Substitutions in a nanobody designed against XRCC2

An aspartate, flanked by an asparagine and a leucine, puts a negative charge on one loop of the target, XRCC2 from Nymphalidae. The site considered here includes that loop, a longer loop and nearby helices.

Target sequence: MASIKCKMESGIQLLARLSKKTGIERFYPIIFESGPKLGDFIEIYGEGSTTCLLGDLICECLIPNDLNGPEASIIVFNTDGKLTLDYLINLSKIKLSKRLKNSTNKPCHDSKVINSLLNLMLKNLFILDIYNTTQFYTSIQNLEFFLTKYSNVSLCIFDTLTAFYWDEQNLQKATKMDSYVKKLLRIVQKIVKDFKITVLYSRPEYFSTSKESIENLEPCYENSESEQINYRIQIVYNEKDVNLVNVRTYNKQFQKKFHIFNDEIVWL

Starting nanobody (VHH) sequence: DVQLVESGGGLVQPGGSLRLSCAASESLSKFLLIAWYRQGPGEQRELVAVIFRRGLTLYADSVKGRFTISRDNAKNMVYLLMSNLRPEDTAVYYCNRGEDDPWGQGTQVTVSS

Predicted starting complex, target first:
Amino acid sequence: MASIKCKMESGIQLLARLSKKTGIERFYPIIFESGPKLGDFIEIYGEGSTTCLLGDLICECLIPNDLNGPEASIIVFNTDGKLTLDYLINLSKIKLSKRLKNSTNKPCHDSKVINSLLNLMLKNLFILDIYNTTQFYTSIQNLEFFLTKYSNVSLCIFDTLTAFYWDEQNLQKATKMDSYVKKLLRIVQKIVKDFKITVLYSRPEYFSTSKESIENLEPCYENSESEQINYRIQIVYNEKDVNLVNVRTYNKQFQKKFHIFNDEIVWL
Amino acid sequence: DVQLVESGGGLVQPGGSLRLSCAASESLSKFLLIAWYRQGPGEQRELVAVIFRRGLTLYADSVKGRFTISRDNAKNMVYLLMSNLRPEDTAVYYCNRGEDDPWGQGTQVTVSS
């Protein structure tokens, strides 16, 4: 008998390998250019709210294929309570209306068409509202089961990873927030490594005002291996001038400008 | 400039079937979507079904499972196959690219014993 190296895999690993997943490459080129790839890890941080960018990213991922969107499935760990269903519904309706207007010489303003498209988007959106540390770790521990049950999920979002950081300081040795984030990332990366999903998480700025603190950012990597971050995105608000997004990847860093108008991001 | 012409209506018994046709004067690939609407006596016009350029179909809840929208790009035709018809399906049926387009004459469907 010839010795063939036998590949051993669990039933969960087999299901993940056989699952069809919708790619989200090029869904948001102003930030990710030709990416992100399935399996990439994305960090978003800043001194102010990340909700407008997160909402825009979520809704763009959900846009139906017929409107040139990815039509992807998304799970959101909503620990901060800011990514509400009502907010995402309103933003989705705006995006659908604009897409329908721009896709034909004769715009469609039929609210029933928009609502039907919205229902398609919402079927692909899973929001977990998380109110305490126990729920948070229980939900993370059950993530593997969830991804097995909903094998077409392409994007997993944590807004935020750090919601319960201060609650935990009284229960164990004090840790710095960046160590806390790395601990959670290792747990999440281990769970998702065979599912080929993109993971996006938000966190606050580690140092509120120091430009030198920004220079302590960890590197980005081309490949989505364990413990690697592929994109780091910093949001910088400026009351008297244009707002900025600083993007870092494994081989480049660039800046994009935006305004917020009616709770929407408008790129310049 | 684009003309959409409805046909295929008629009188049918409850439980019966009809196929409506929508003939387009241009290639269907130029439109994001084509939709069927209907307006019953004294009622507002309502959306029935939609077909998008890439094949997505959407249906009103009242017709799901009974009606099927389809297209034939070679013939520039969109069809509405209506099955298991009920008296409440009685209406003038219109095809259109959206509610802001001019409406055609429509095609009458009457479901009566």
């Amino acid at each position: 008998m010839a010795s063939i190296k036998c590949k051993m895999e669990s039933g969960i690993q087999l299901l993940a390998r056989l699952s069809k997943k919708t790619g989200i490459e090029r869904f948001y080129p102003i930030i990710f250019e030709s990416g992100p790839k399935l399996g990439d890890f994305i960090e978003i941080y800043g001194e102010g709210s990340t909700t407008c960018l997160l909402g825009d990213l979520i809704c763009e991922c959900l846009i139906p294929n017929d409107l040139n969107g990815p039509e992807a499935s998304i799970i959101v760990f909503n620990t901060d309570g800011k990514l509400t269903l009502d907010y995402l519904i309103n933003l989705s309706k705006i995006k659908l209306s604009k897409r329908l207007k721009n896709s034909t010489n004769k715009p469609c303003h039929d609210s029933k068409v928009i609502n039907s498209l919205l229902n398609l988007m919402l079927k692909n959106l899973f929001i977990l509202d998380i109110y305490n540390t126990t729920q948070f770790y229980t939900s993370i521990q059950n993530l593997e089961f969830f991804l097995t049950k909903y094998s077409n999920v392409s994007l997993c979002i944590f807004d935020t990873l750090t919601a319960f950081y201060w609650d935990e300081q009284n229960l164990q040795k004090a840790t710095k927030m960046d160590s806390y984030v790395k601990k959670l990332l290792r747990i999440v990366q281990k769970i998702v490594k065979d599912f080929k999903i993109t993971v996006l998480y938000s966190r606050p700025e580690y140092f509120s005002t120091s430009k030198e603190s920004i220079e302590n950012l960890e590197p980005c990597y081309e490949n989505s291996e364990s413990e690697q971050i592929n994109y780091r995105i910093q949001i910088v608000y400026n009351e008297k001038d244009v707002n900025l997004v600083n993007v870092r990847t494994y081989n480049k860093q660039f800046q994009k400008k935006f305004h917020i108008f009616n709770d929407e991001i408008v790129w310049l | 400039d684009v003309q959409l012409v409805e046909s295929g209506g008629g009188l049918v018994q409850p439980g019966g079937s009809l196929r409506l046709s929508c003939a387009a004067s241009e290639s269907l690939s130029k439109f994001l979507l084509i939709a069927w609407y209907r307006q019953g006596p004294g009622e507002q016009r309502e959306l029935v079904a939609v077909i998008f350029r890439r094949g997505l179909t959407l249906y009103a809840d009242s017709v799901k499972g009974r009606f099927t929208i389809s297209r034939d790009n070679a013939k520039n035709m969109v069809y509405l196959l209506m099955s298991n018809l009920r008296p409440e399906d009685t209406a003038v049926y219109y095809c259109n690219r959206g509610e802001d387009d001019p409406w055609g004459q429509g095609t009458q469907v009457t479901v009566s014993s």

That aspartate is target D66. Numbering runs sequentially along each chain, with no antibody scheme. All structures and outcomes here are computed, so experiments could show something different.

Mutant 1. L33F enlarges a hydrophobic residue in the binder's CDR1. The starting design cannot be placed reliably on the target, so the leucine's contacts are unknown. Can I order L33F without worrying about losing binding? Prediction: Yes, binding should improve greatly, and L33F is carried forward. The phenylalanine rests against target L100 and V113, suggesting that its larger ring covers this hydrophobic patch better.

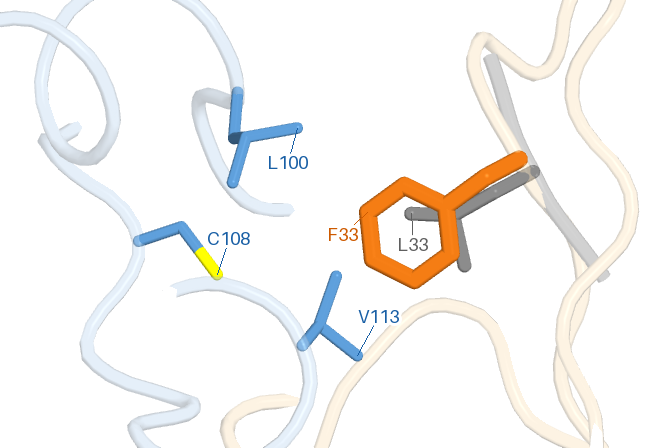
L33F near target L100, C108 and V113, with the old side chain gray, the new one orange and target residues blue. Throughout, dashed lines are the polar contacts of just the one model drawn; the text counts only contacts that most of the models share.

Mutant 2. Binder E99, in CDR3, forms a salt bridge with target K112 and lies against target D110, making a backbone hydrogen bond despite their like charges. Is E99S an improvement or a regression over the best design so far? Prediction: A regression, so E99 stays. Serine only grazes target H109 and D110, and contacts shift elsewhere, with binder G55 and L56 losing theirs to target D66. The salt bridge probably outweighs the nearby repulsion.

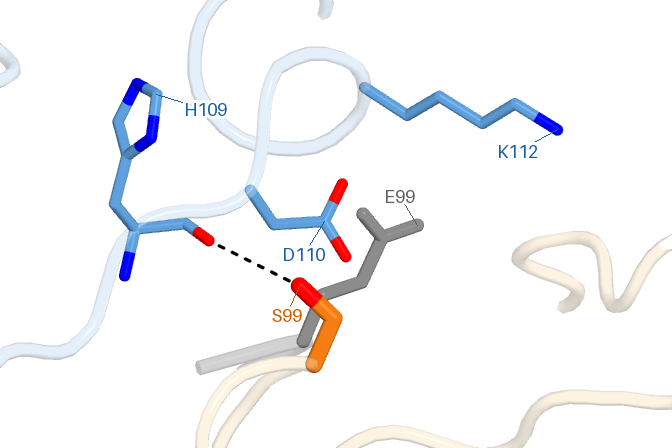
E99S beside target H109, D110 and K112.

Mutant 3. Binder L56, in CDR2, lies against target D66 and L120, while binder G98, in CDR3, just brushes target D110. How does L56P with G98Q stack up against the best design so far? Prediction: Far behind it, and neither is kept. No reliable bound structure emerges. Proline may distort CDR2, or glutamine may crowd the interface, but their effects cannot be separated.

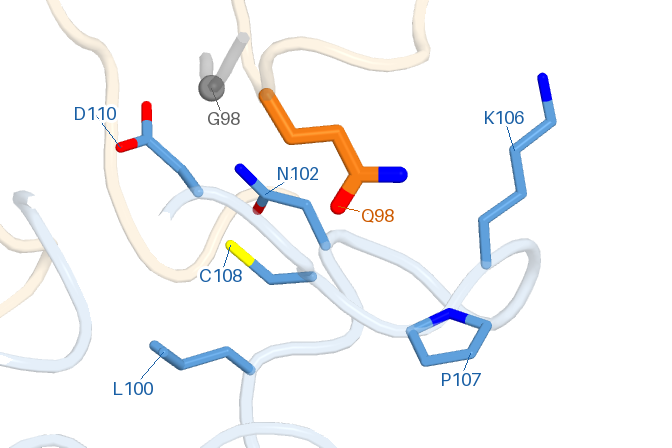
G98Q among target L100, N102, K106, P107, C108 and D110.

Mutant 4. Binder G55, in CDR2, makes a backbone hydrogen bond to target D66. Binder D100, in CDR3, contacts target N102 and H109 and hydrogen-bonds to the latter's backbone. Can I order G55D with D100K without risking binding? Prediction: No, binding likely drops sharply, and both are discarded. D55 scarcely reaches target D66, K100 skims target P107 and H109, and binder R97 and D101 lose their contacts with target S103. Either repulsion from target D66 or the loss of D100's hydrogen bond could contribute.

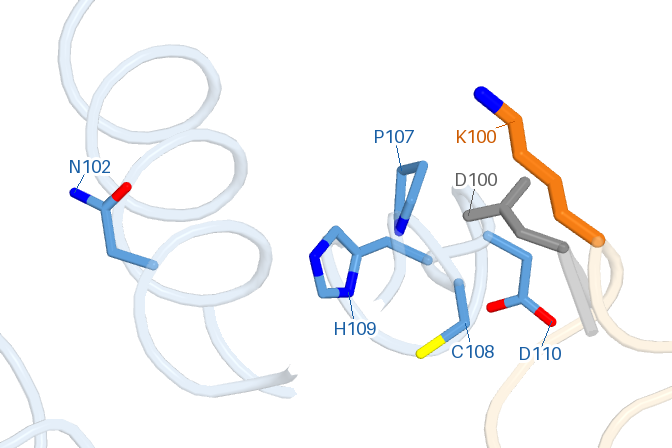
D100K near target N102, P107, C108, H109 and D110.

Mutant 5. L56D puts a charge in place of the CDR2 leucine that touches target D66 and L120. Is this an improvement or a regression? Prediction: A large regression, so L56 stays. The mutant cannot be placed with confidence. Aspartate probably gives up hydrophobic contact with target L120 while repelling target D66.

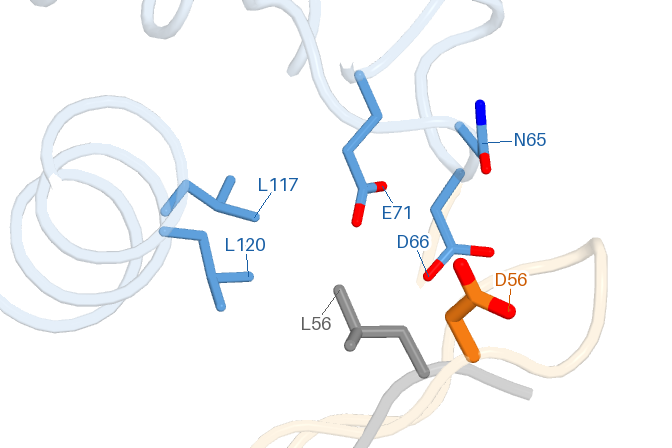
L56D beside target N65, D66, E71, L117 and L120.

Mutant 6. Binder I34, in CDR1, has no consistent target contact. Binder R54, in CDR2, lies against target D66, makes a backbone hydrogen bond there, and also hydrogen-bonds to target N68 and the backbone of target N65. How does I34V with R54K compare with the best design so far? Prediction: Ahead of it, and both are carried forward. Lysine repeats arginine's interactions, and valine still has no steady partner on the target. The contacts do not explain the gain, and neither substitution can be credited alone.

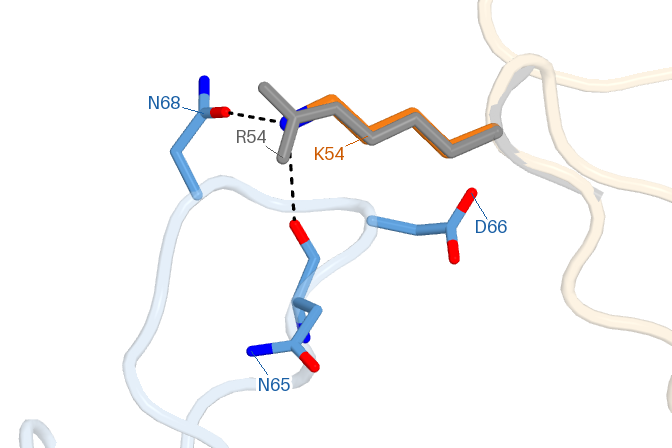
R54K beside target N65, D66 and N68.

Mutant 7. The ring of binder F52, in CDR2, sits against target D66 and L117. Can I order F52E and expect to keep binding? Prediction: No, binding likely falls steeply, so F52 stays. No dependable binding arrangement is found. As with L56D, the likely problem is an acid replacing a hydrophobic group beside a target leucine and aspartate.

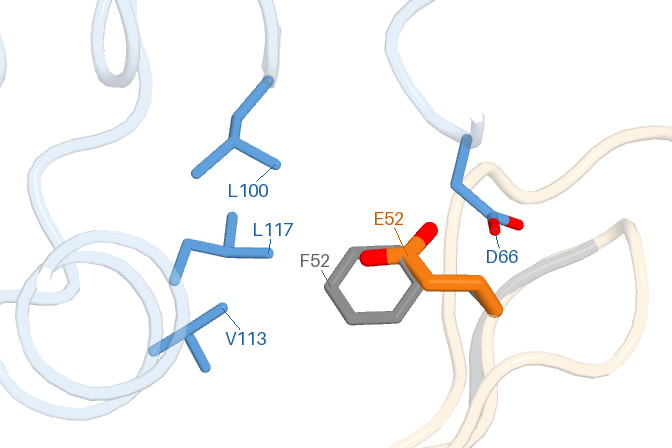
F52E, with the mutant laid onto the earlier design's pose, near target D66, L100, V113 and L117.

Mutant 8. E99Y puts an aromatic ring in place of the CDR3 glutamate that contacts target D110 and pairs with target K112. Is it an improvement or a regression? Prediction: A regression, and E99 is retained. Tyrosine lies against target L100, K101, N102, P107 and C108, hydrogen-bonding to the L100 backbone. Meanwhile, binder D100 and D101 lose their hydrogen bonds to target H109 and S103. The new packing apparently cannot repay the loss of these bonds and the salt bridge.

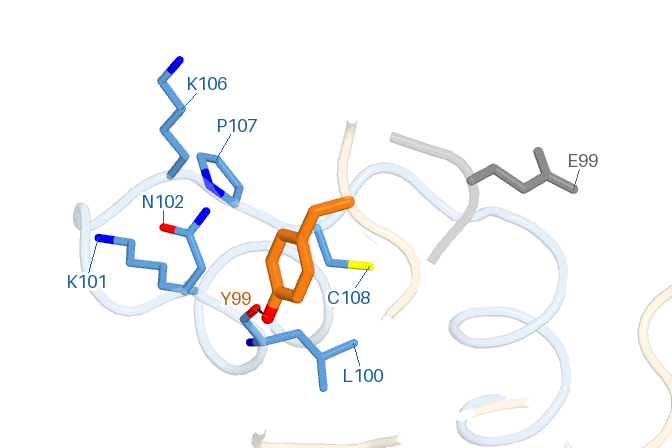
E99Y, with the old binder laid onto the new pose, near target L100, K101, N102, K106, P107 and C108.

Mutant 9. Binder L56 touches target D66 and L120, and binder D101, in CDR3, hydrogen-bonds to target S103. How does L56A with D101G stack up against the best design so far? Prediction: Far behind it, and both are dropped. The complex has no trustworthy structure. Both substitutions remove side-chain atoms, and either could be responsible, although every mutant lacking L56 has fared much worse.

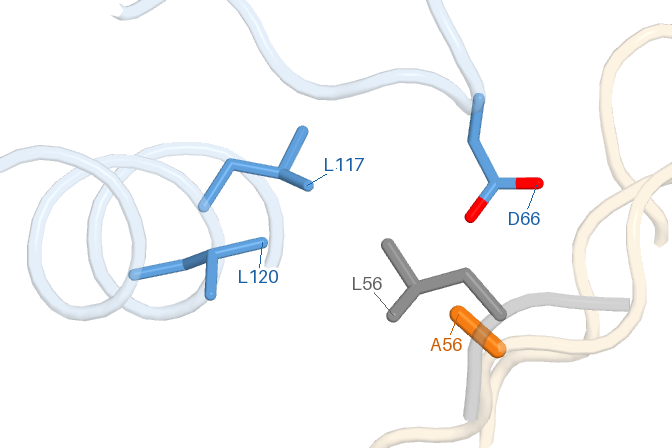
L56A near target D66, L117 and L120.

Mutant 10. Binder F31, in CDR1, makes no lasting contact with the target. Can I order F31L without worrying about losing binding? Prediction: Yes, binding should hold about steady, but the best design so far keeps F31. Leucine makes no lasting contact either, which probably explains the tolerance. Binder L56 gains a backbone hydrogen bond to target D66 without evident benefit.

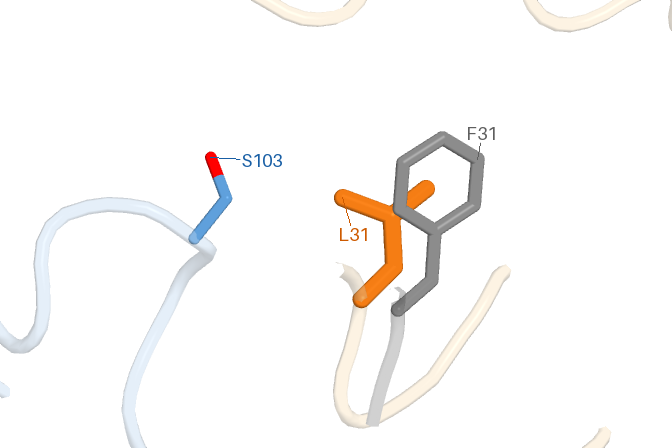
F31L with target S103.

Mutant 11. D101F exchanges the CDR3 aspartate that hydrogen-bonds to target S103 for a hydrophobic ring. Is this an improvement or a regression? Prediction: An improvement, and D101F is carried forward. The ring settles against target T104. New backbone hydrogen bonds link binder K30 to target S103, and binder L32 and F33 to target N102. The ring may help seat this target loop against CDR1, spreading its benefit beyond its own contact.

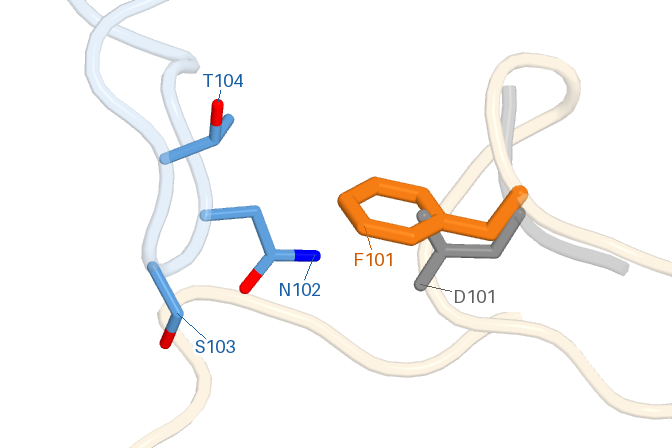
D101F beside target N102, S103 and T104.

Mutant 12. F101G removes the CDR3 ring that now rests on target T104. How does it compare with the best design so far? Prediction: Far behind it, so F101 stays. Glycine has no steady target contact. Binder F33 parts from target V113, and binder K30 and E99 lose their backbone hydrogen bonds to target S103 and D110. Lost packing and a more flexible CDR3 probably loosen the wider interface.

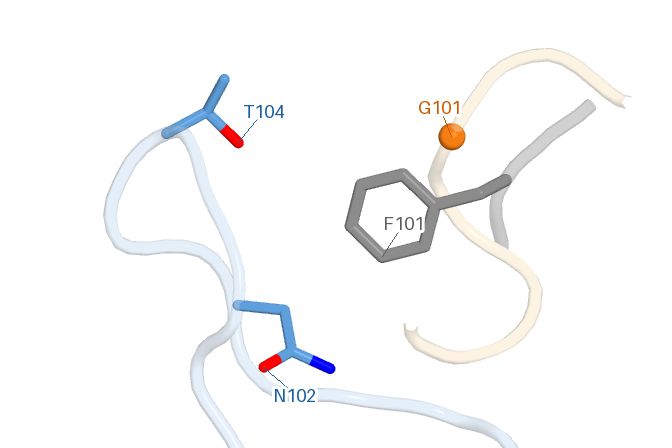
F101G near target N102 and T104.

Mutant 13. Binder G55 makes a backbone hydrogen bond to target D66, and binder G98 lightly touches target D110. Can I order G55E with G98E without risking binding? Prediction: No, binding likely drops sharply, and both glycines stay. The mutant has no reliable placement. Each substitution adds bulk and negative charge near a target aspartate, so crowding or repulsion at either position is plausible.

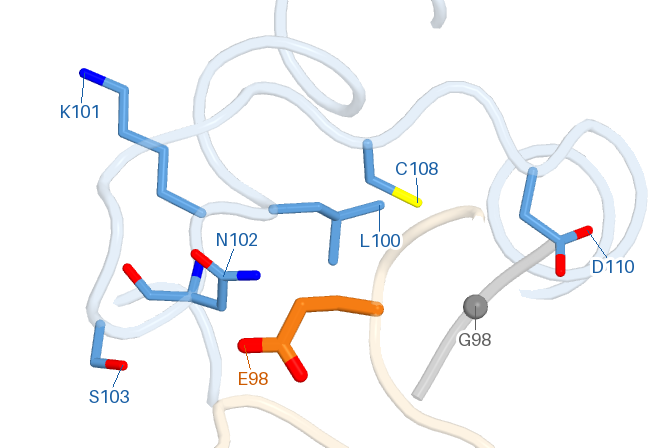
G98E among target L100, K101, N102, S103, C108 and D110.

Mutant 14. Binder L58, in CDR2, leans on S116 and L117 in a target helix. Is L58K an improvement or a regression? Prediction: A large regression, so L58 stays. No convincing complex is obtained. Lysine's charged tip is probably costly to bury against target L117.

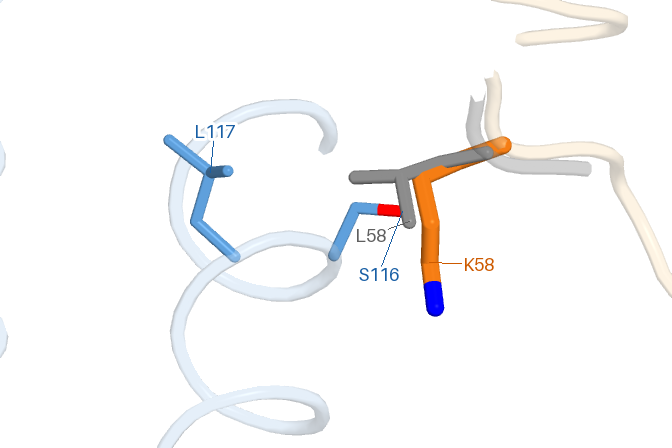
L58K beside target S116 and L117.

The best design overall is mutant 11, which carries L33F, I34V, R54K and D101F. It is predicted to bind far better than the starting design, and its interface is modelled with confidence.

Final sequence: DVQLVESGGGLVQPGGSLRLSCAASESLSKFLFVAWYRQGPGEQRELVAVIFRKGLTLYADSVKGRFTISRDNAKNMVYLLMSNLRPEDTAVYYCNRGEDFPWGQGTQVTVSS

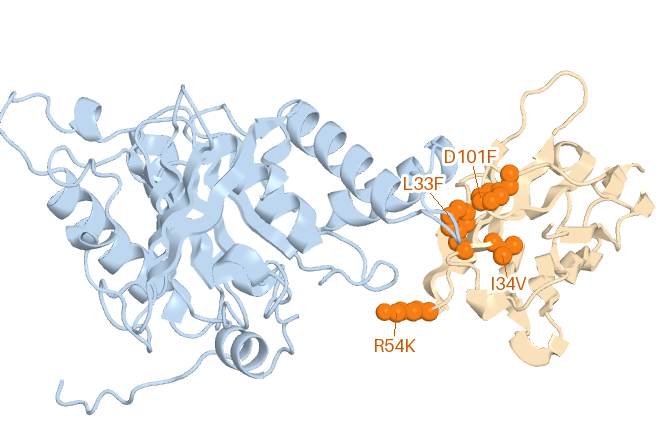
The final complex, with the target pale blue, the binder pale orange and the side chains changed by L33F, I34V, R54K and D101F as orange spheres.

The predictions favor a binder that covers the target's hydrophobic patches and hydrogen-bonds to its loops. Phenylalanine suits binder position 33, against target L100 and V113, and position 101, against target T104. In CDR2, hydrophobic F52, L56 and L58 cover target L117 and L120, while binder K54, G55 and L56 make backbone hydrogen bonds to target D66. In CDR3, glutamate at 99, paired with target K112, is preferred over serine or tyrosine.

The predictions disfavor acids at binder positions 52 and 56, lysine at 58 and glycine at 101. Keeping binder G55, G98 and D100 also looks prudent, though they were changed only in double mutants. Binder position 31, which has no steady target contact, tolerates either phenylalanine or leucine.